The target is dihydroneopterin aldolase from a Pseudobdellovibrionaceae bacterium.

Target sequence: MHQSKMKIKNYEVWVSLGCTKEEQSLSQPVLFNIDILFTSKVLAEDTDQLQDSLDYVALTDIIKAAAEKKSYHMVEHLGSSVAEALKNKINVQYSGSTLVVRTHKLRAPVKNLHNGVEWSCKLTL

Starting minibinder: MSEERKRRLPFILRQVLLNAVKEGKISLEEGKRLNDASRELSGEEFLELIKENASSEEFVEEAEEIVAE

All structures here were predicted, and each verdict on binding came from scoring those models rather than from an experiment.

The first mutant combined G31I and K32S, and scored far below the starting design, which served as the template. In the binder's second helix, Gly31 had grazed the target's Leu26 while Lys32 rested against its Ser25. The mutant could not be placed confidently on the target. A branched side chain may not have fitted where glycine sat, or serine may have been too short to replace lysine.

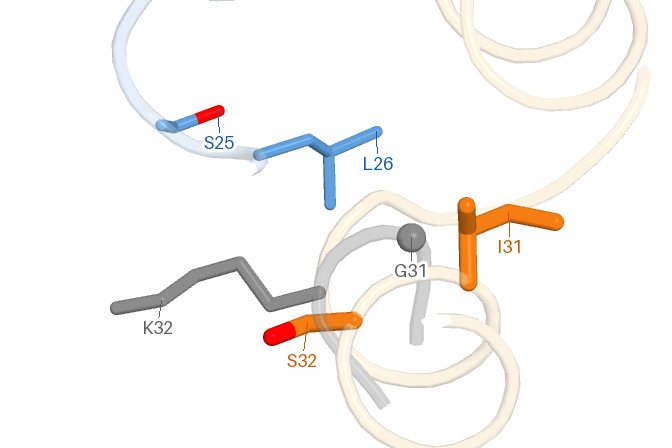
G31I and K32S near the target's Ser25 and Leu26, with old side chains in gray, new ones in orange and target residues in blue. Throughout, dashed lines are the polar contacts of just the one model drawn; a bond that most other predictions lack is treated as absent in the text.

L17F with R39M was predicted to be highly damaging. Leu17, in the binder's first helix, had packed against the target's Leu26, and Arg39, in the second, against its Trp14. Arginine can lay its charged end over an aromatic ring, which methionine cannot imitate, but with no reliable pose the two substitutions could not be judged separately.

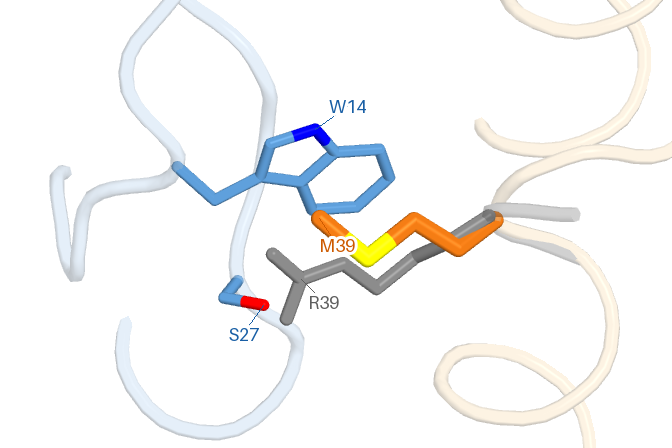
R39M overlaid on the template's pose, beside the target's Trp14 and Ser27.

Pairing L28D with R39K gave a mutant far inferior by the score, with no dependable binding position. The binder's Leu28 had leaned on Glu22 and Ser25 in a short target helix, so aspartate plausibly both removed packing and brought like charges together. Lysine kept the charge at position 39, though not arginine's flat end.

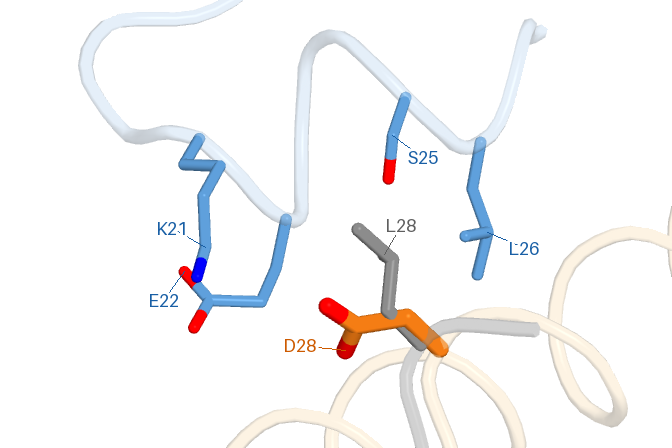
L28D beside the target's Lys21, Glu22, Ser25 and Leu26.

L18Y plus R39Q was predicted to bind much worse. The first helix's Leu18 had nestled among the target's Glu22, Glu23 and Leu26, and the model now found no convincing arrangement. Tyrosine added bulk and a hydroxyl at that spot, while glutamine removed the charge next to the target's Trp14. Either could have been responsible.

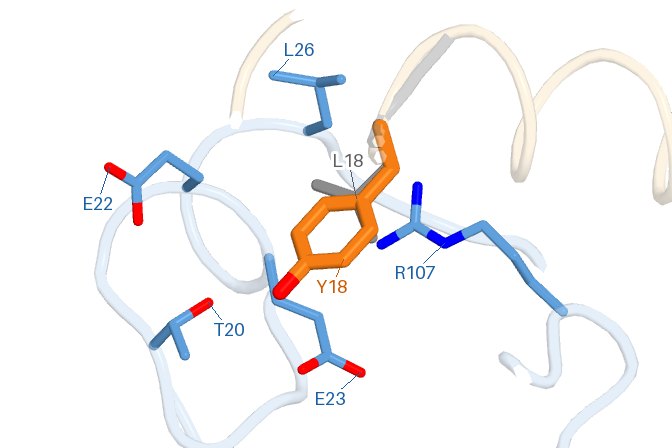
L18Y superimposed on the template's pose, with the target's Thr20, Glu22, Glu23, Leu26 and Arg107.

On its own, L18N scored far below the template and left the binder's placement uncertain. Asparagine is close to leucine in size but polar. This suggested that position 18 needed a greasy surface to cover the target's Leu26 and the carbon stems of Glu22 and Glu23.

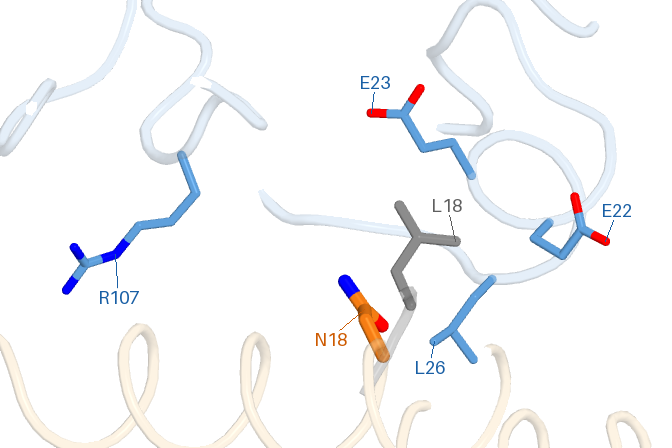
L18N among the target's Glu22, Glu23, Leu26 and Arg107.

The mutant carrying E4A and R39T was inferior by the score. Near the binder's N-terminus, Glu4 had only brushed the target's Asn115, and alanine made no lasting contact. Thr39 still reached the target's Trp14. It may have covered the ring less well than arginine, although the contacts alone did not explain the drop.

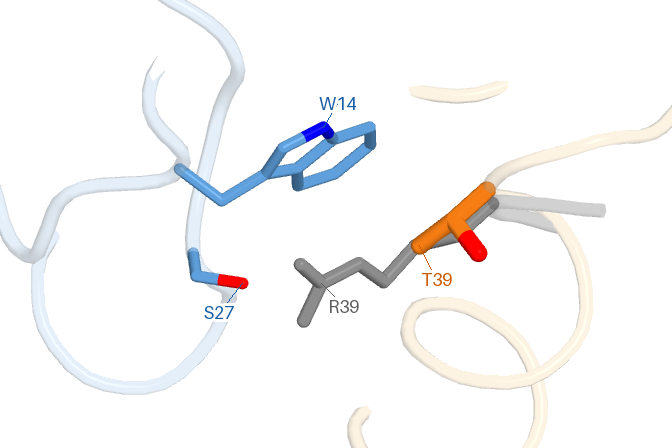
R39T next to the target's Trp14 and Ser27.

Together, K22E and K32Y were predicted to be severely damaging, and no trustworthy pose emerged. The binder's Lys22 had lain against the target's Glu22, so the substitution put an acid beside an acid. Tyrosine meanwhile replaced the flexible Lys32 with a rigid ring next to the target's Ser25. Their separate costs were unknown.

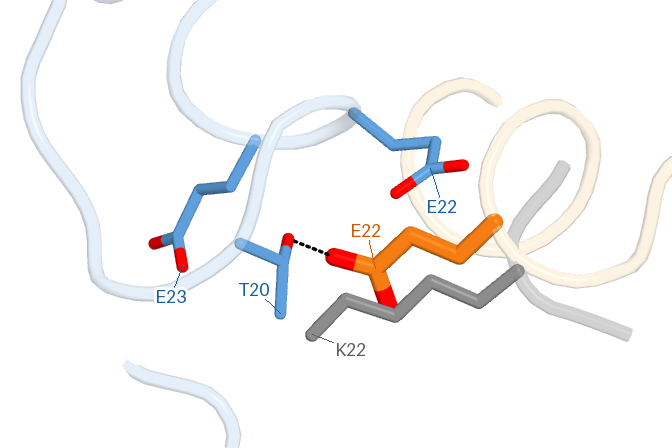
K22E facing the target's Thr20, Glu22 and Glu23.

F11L was predicted to bind better, and this mutant became the template. Phe11, in the binder's first helix, had packed against Pro29 on a target strand and Leu106 on a target loop. Leucine kept the same partners, so the contacts offered no clear reason for the gain. Perhaps the smaller side chain settled more comfortably against this hydrophobic patch.

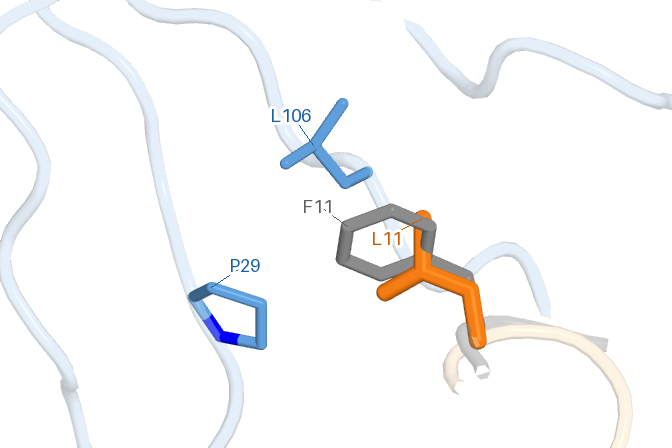
F11L against the target's Pro29 and Leu106.

L18F with K22R scored below the new template. Phe18 kept leucine's partners and also reached the target's Arg107 and Pro109, while Arg22 left the target's Glu22 and only skimmed Pro109. The binder's Gln15 gained a hydrogen bond to the backbone of the target's Ala108. However, the binder's Arg8 lost its hold on the target's His114, and Leu11 came away from Pro29. Gains at one end of the helix seemed to have been paid for at the other.

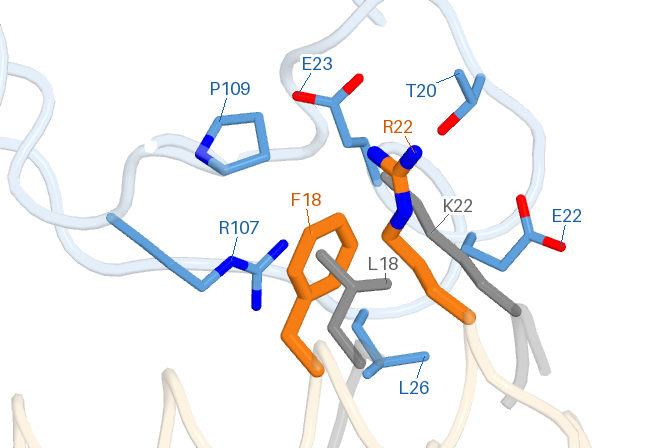
L18F and K22R with the target's Thr20, Glu22, Glu23, Leu26, Arg107 and Pro109.

Much worse binding was predicted for L11K with R14P, which had no credible docked position. Lysine put a charge where the binder's Leu11 had met the target's hydrophobic Pro29 and Leu106. Proline removed the side chain that had packed against the target's Trp14, and probably also disrupted the binder's first helix, since it cannot donate a backbone hydrogen bond.

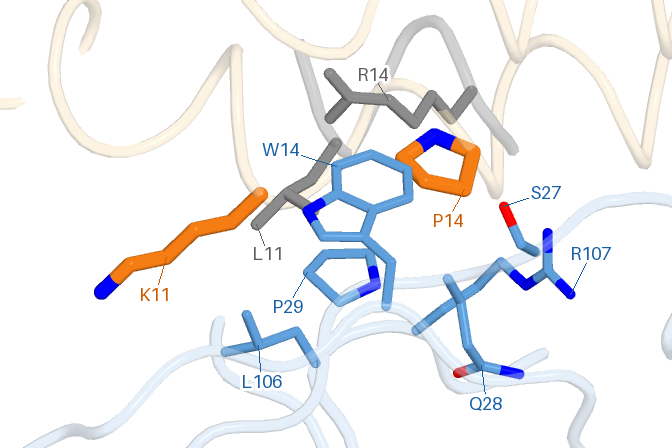
L11K and R14P near the target's Trp14, Ser27, Gln28, Pro29, Leu106 and Arg107.

The L17V and K22H mutant also scored far below the template. The binder's Leu17 had touched the target's Leu26, and its Lys22 the target's Glu22, but the new complex was too uncertain to read. Valine is shorter than leucine and less suited to a helix, and histidine is mostly uncharged, so both may have contributed.

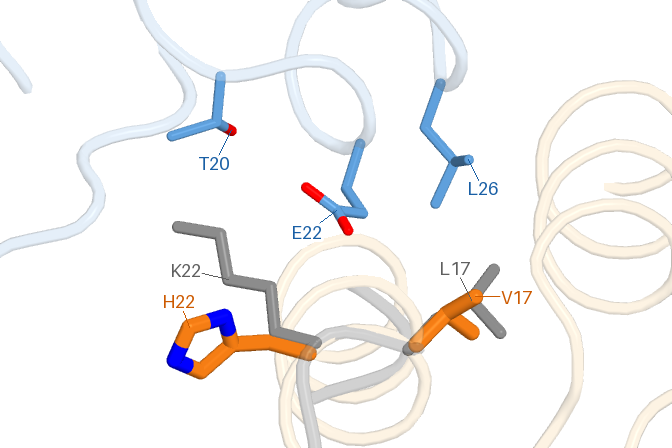
L17V and K22H laid onto the template's pose, by the target's Thr20, Glu22 and Leu26.

L28I with N53H was superior by the score, and both substitutions were carried forward. Where the binder's Leu28 had met the target's Glu22 and Ser25, isoleucine met Lys21 and Glu22, presumably along their carbon stems. Position 53, in the binder's third helix, made no stable target contact before or after. That made Ile28 the more obvious explanation, but it was not tested alone.

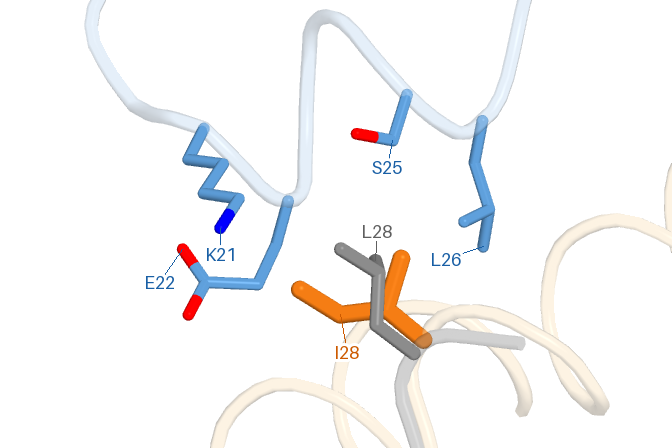
L28I alongside the target's Lys21, Glu22, Ser25 and Leu26.

Combining L11Y and K22E was predicted to be damaging. Tyr11 still packed against the target's Pro29 and Leu106, the binder's Glu22 stayed against the target's Glu22, and the binder's Gln15 picked up a contact with Arg107. Charge repulsion could have explained the decline, as could the return of a ring at position 11, where leucine had already outscored phenylalanine.

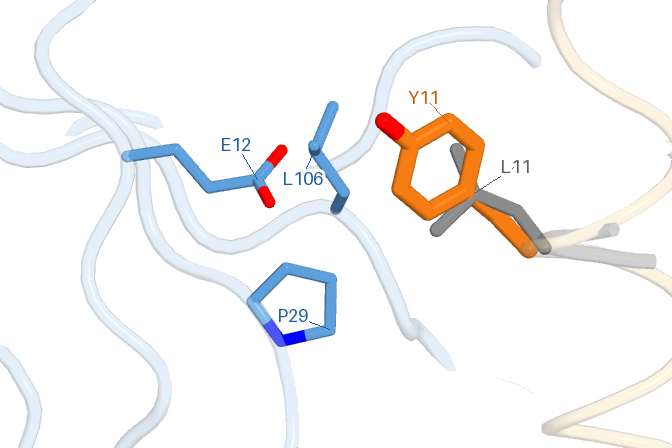
L11Y with the target's Glu12, Pro29 and Leu106.

L18S with S38P proved far inferior by the score and yielded no reliable complex. In this template, Leu18 had touched the target's Glu22, Glu23, Leu26 and Arg107, a surface that small, polar serine was unlikely to cover. The binder's Ser38 had no consistent target partner, but proline there may have distorted the second helix.

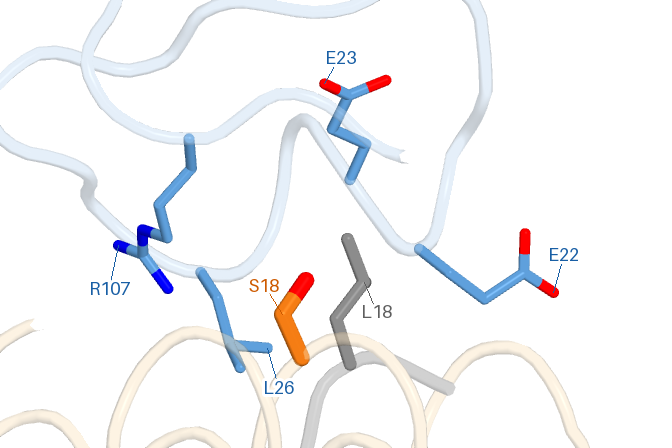
L18S amid the target's Glu22, Glu23, Leu26 and Arg107.

For R8H with R39W, the prediction was much worse binding and an unresolved pose. The binder's Arg8 had packed against and hydrogen-bonded to the target's His114, which the shorter histidine might not have reached. Tryptophan at position 39 could in principle have stacked on the target's Trp14, but this mutant gave no evidence that it did.

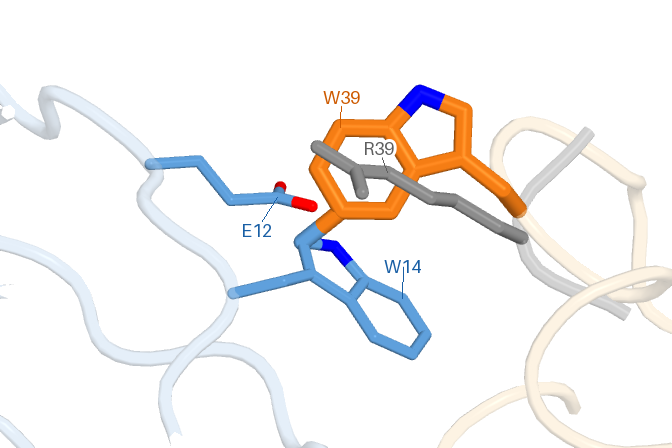
R39W beside the target's Glu12 and Trp14.

The single substitution I28Y scored far below the template. Tyrosine gave up isoleucine's packing against the target's Lys21 and Glu22 and rested on Ser25 instead. The ring was apparently a poor fit against this short helix, where a compact aliphatic side chain had served better.

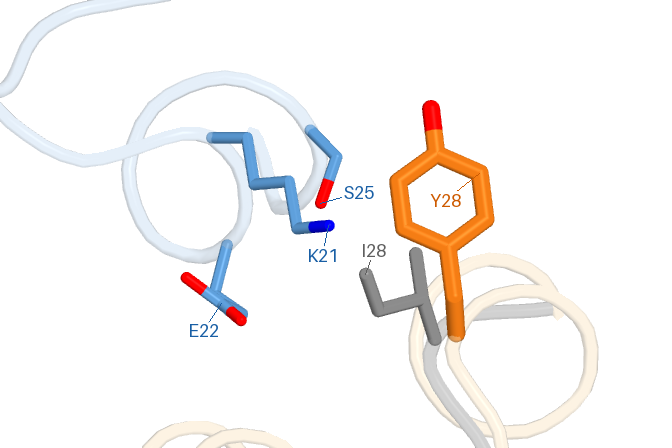
I28Y next to the target's Lys21, Glu22 and Ser25.

L11F with L17K was predicted to be strongly damaging, leaving no well-defined pose. Phe11 had been compatible with the target's Pro29 and Leu106 in the starting design, so its return seemed insufficient to explain the collapse. Suspicion fell more on Lys17, which put a charge where leucine had met the target's hydrophobic Leu26.

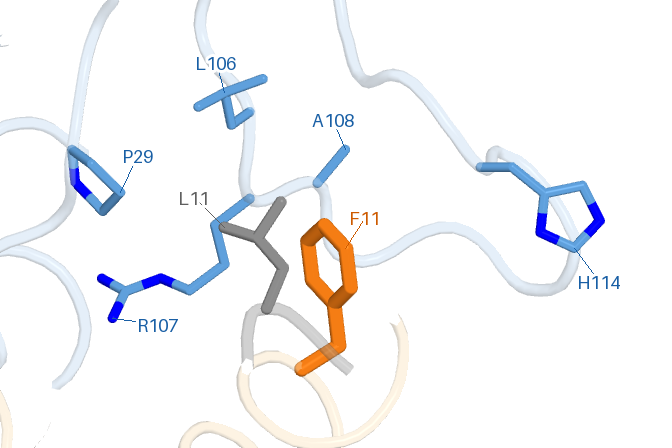
L11F overlaid on the template's pose, with the target's Pro29, Leu106, Arg107, Ala108 and His114.

The L18V and K22L mutant was predicted to bind worse. Val18 held on to the target's Leu26 and Arg107 but no longer reached Glu22 and Glu23. Leu22 still packed against the target's Glu22, without lysine's complementary charge, and the binder's Gln15 gained a contact with Arg107. Staying hydrophobic at position 18 may have preserved the pose, with the lost reach or lost charge costing score.

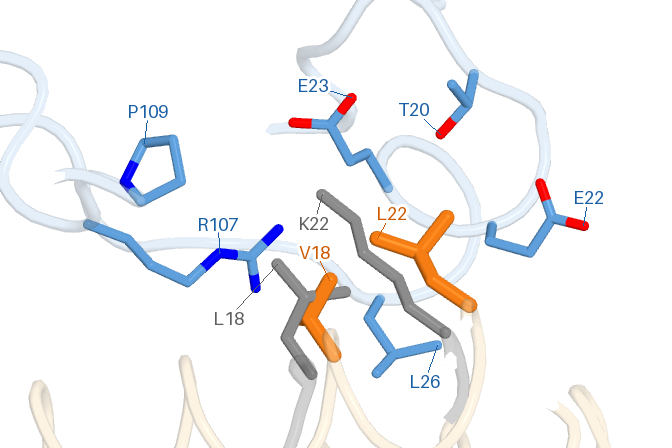
L18V and K22L near the target's Thr20, Glu22, Glu23, Leu26, Arg107 and Pro109.

P10A with L17Y was predicted to be highly advantageous and became the template. Pro10 had made no persistent target contact, whereas Ala10 packed against the target's Trp14. Tyr17 only grazed the target's Leu26, which leucine had packed against. The whole binder shifted: its Arg7 formed a salt bridge with the target's Glu12 and packed against Leu31, and its Arg14 left Trp14 to hydrogen-bond with the backbone of Glu23. The binder's Lys22 also let go of the target's Glu22. Removing proline may have let the first helix sit differently, but neither substitution was tested alone.

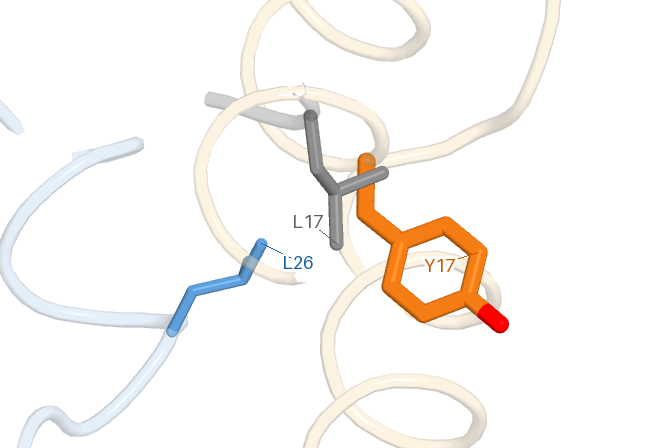
L17Y beside the target's Leu26.

That mutant was the best overall. With P10A, F11L, L17Y, L28I and N53H, it scored far above the starting design and had a confidently predicted interface.

Final sequence: MSEERKRRLALILRQVYLNAVKEGKISIEEGKRLNDASRELSGEEFLELIKEHASSEEFVEEAEEIVAE

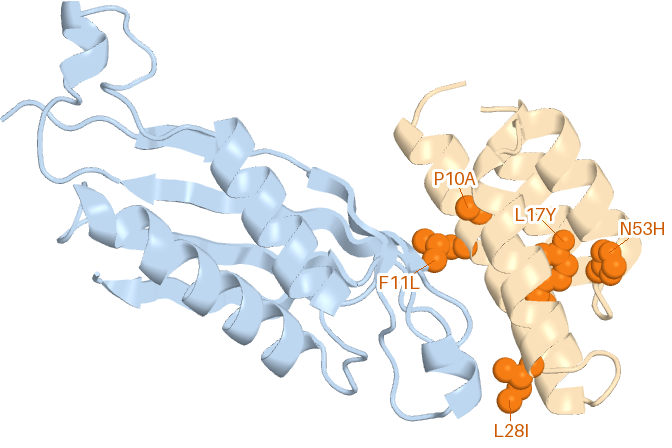
The final complex, with the target in pale blue, the binder in pale orange and side chains that differ from the start as orange spheres.

For this target, the predictions favored medium-sized aliphatic side chains at the heart of the interface: Leu11 against the target's Pro29, Leu106 and Arg107, Leu18 against Glu22, Glu23 and Leu26, and Ile28 against Lys21 and Glu22, with the binder's Val21 also covering Glu22. The target's Trp14 was met by the binder's small Ala10 and long Arg39, and every mutant that replaced Arg39 scored lower, though each carried a second substitution.

Polar contacts completed the best model. The binder's Arg7 and Glu62 formed salt bridges with the target's Glu12 and Arg107, respectively. Its Arg14 hydrogen-bonded to the target backbone at Glu23, Leu26 and Ser27, and its Asn35 to the backbone at Ser27.

The predictions argued most directly against a small polar residue at binder position 18 and an aromatic ring at 28 or, less strongly, at 11. Paired substitutions also cautioned against charges facing the target's hydrophobic patches, acids beside its Glu22, and prolines within the binder's contacting helices.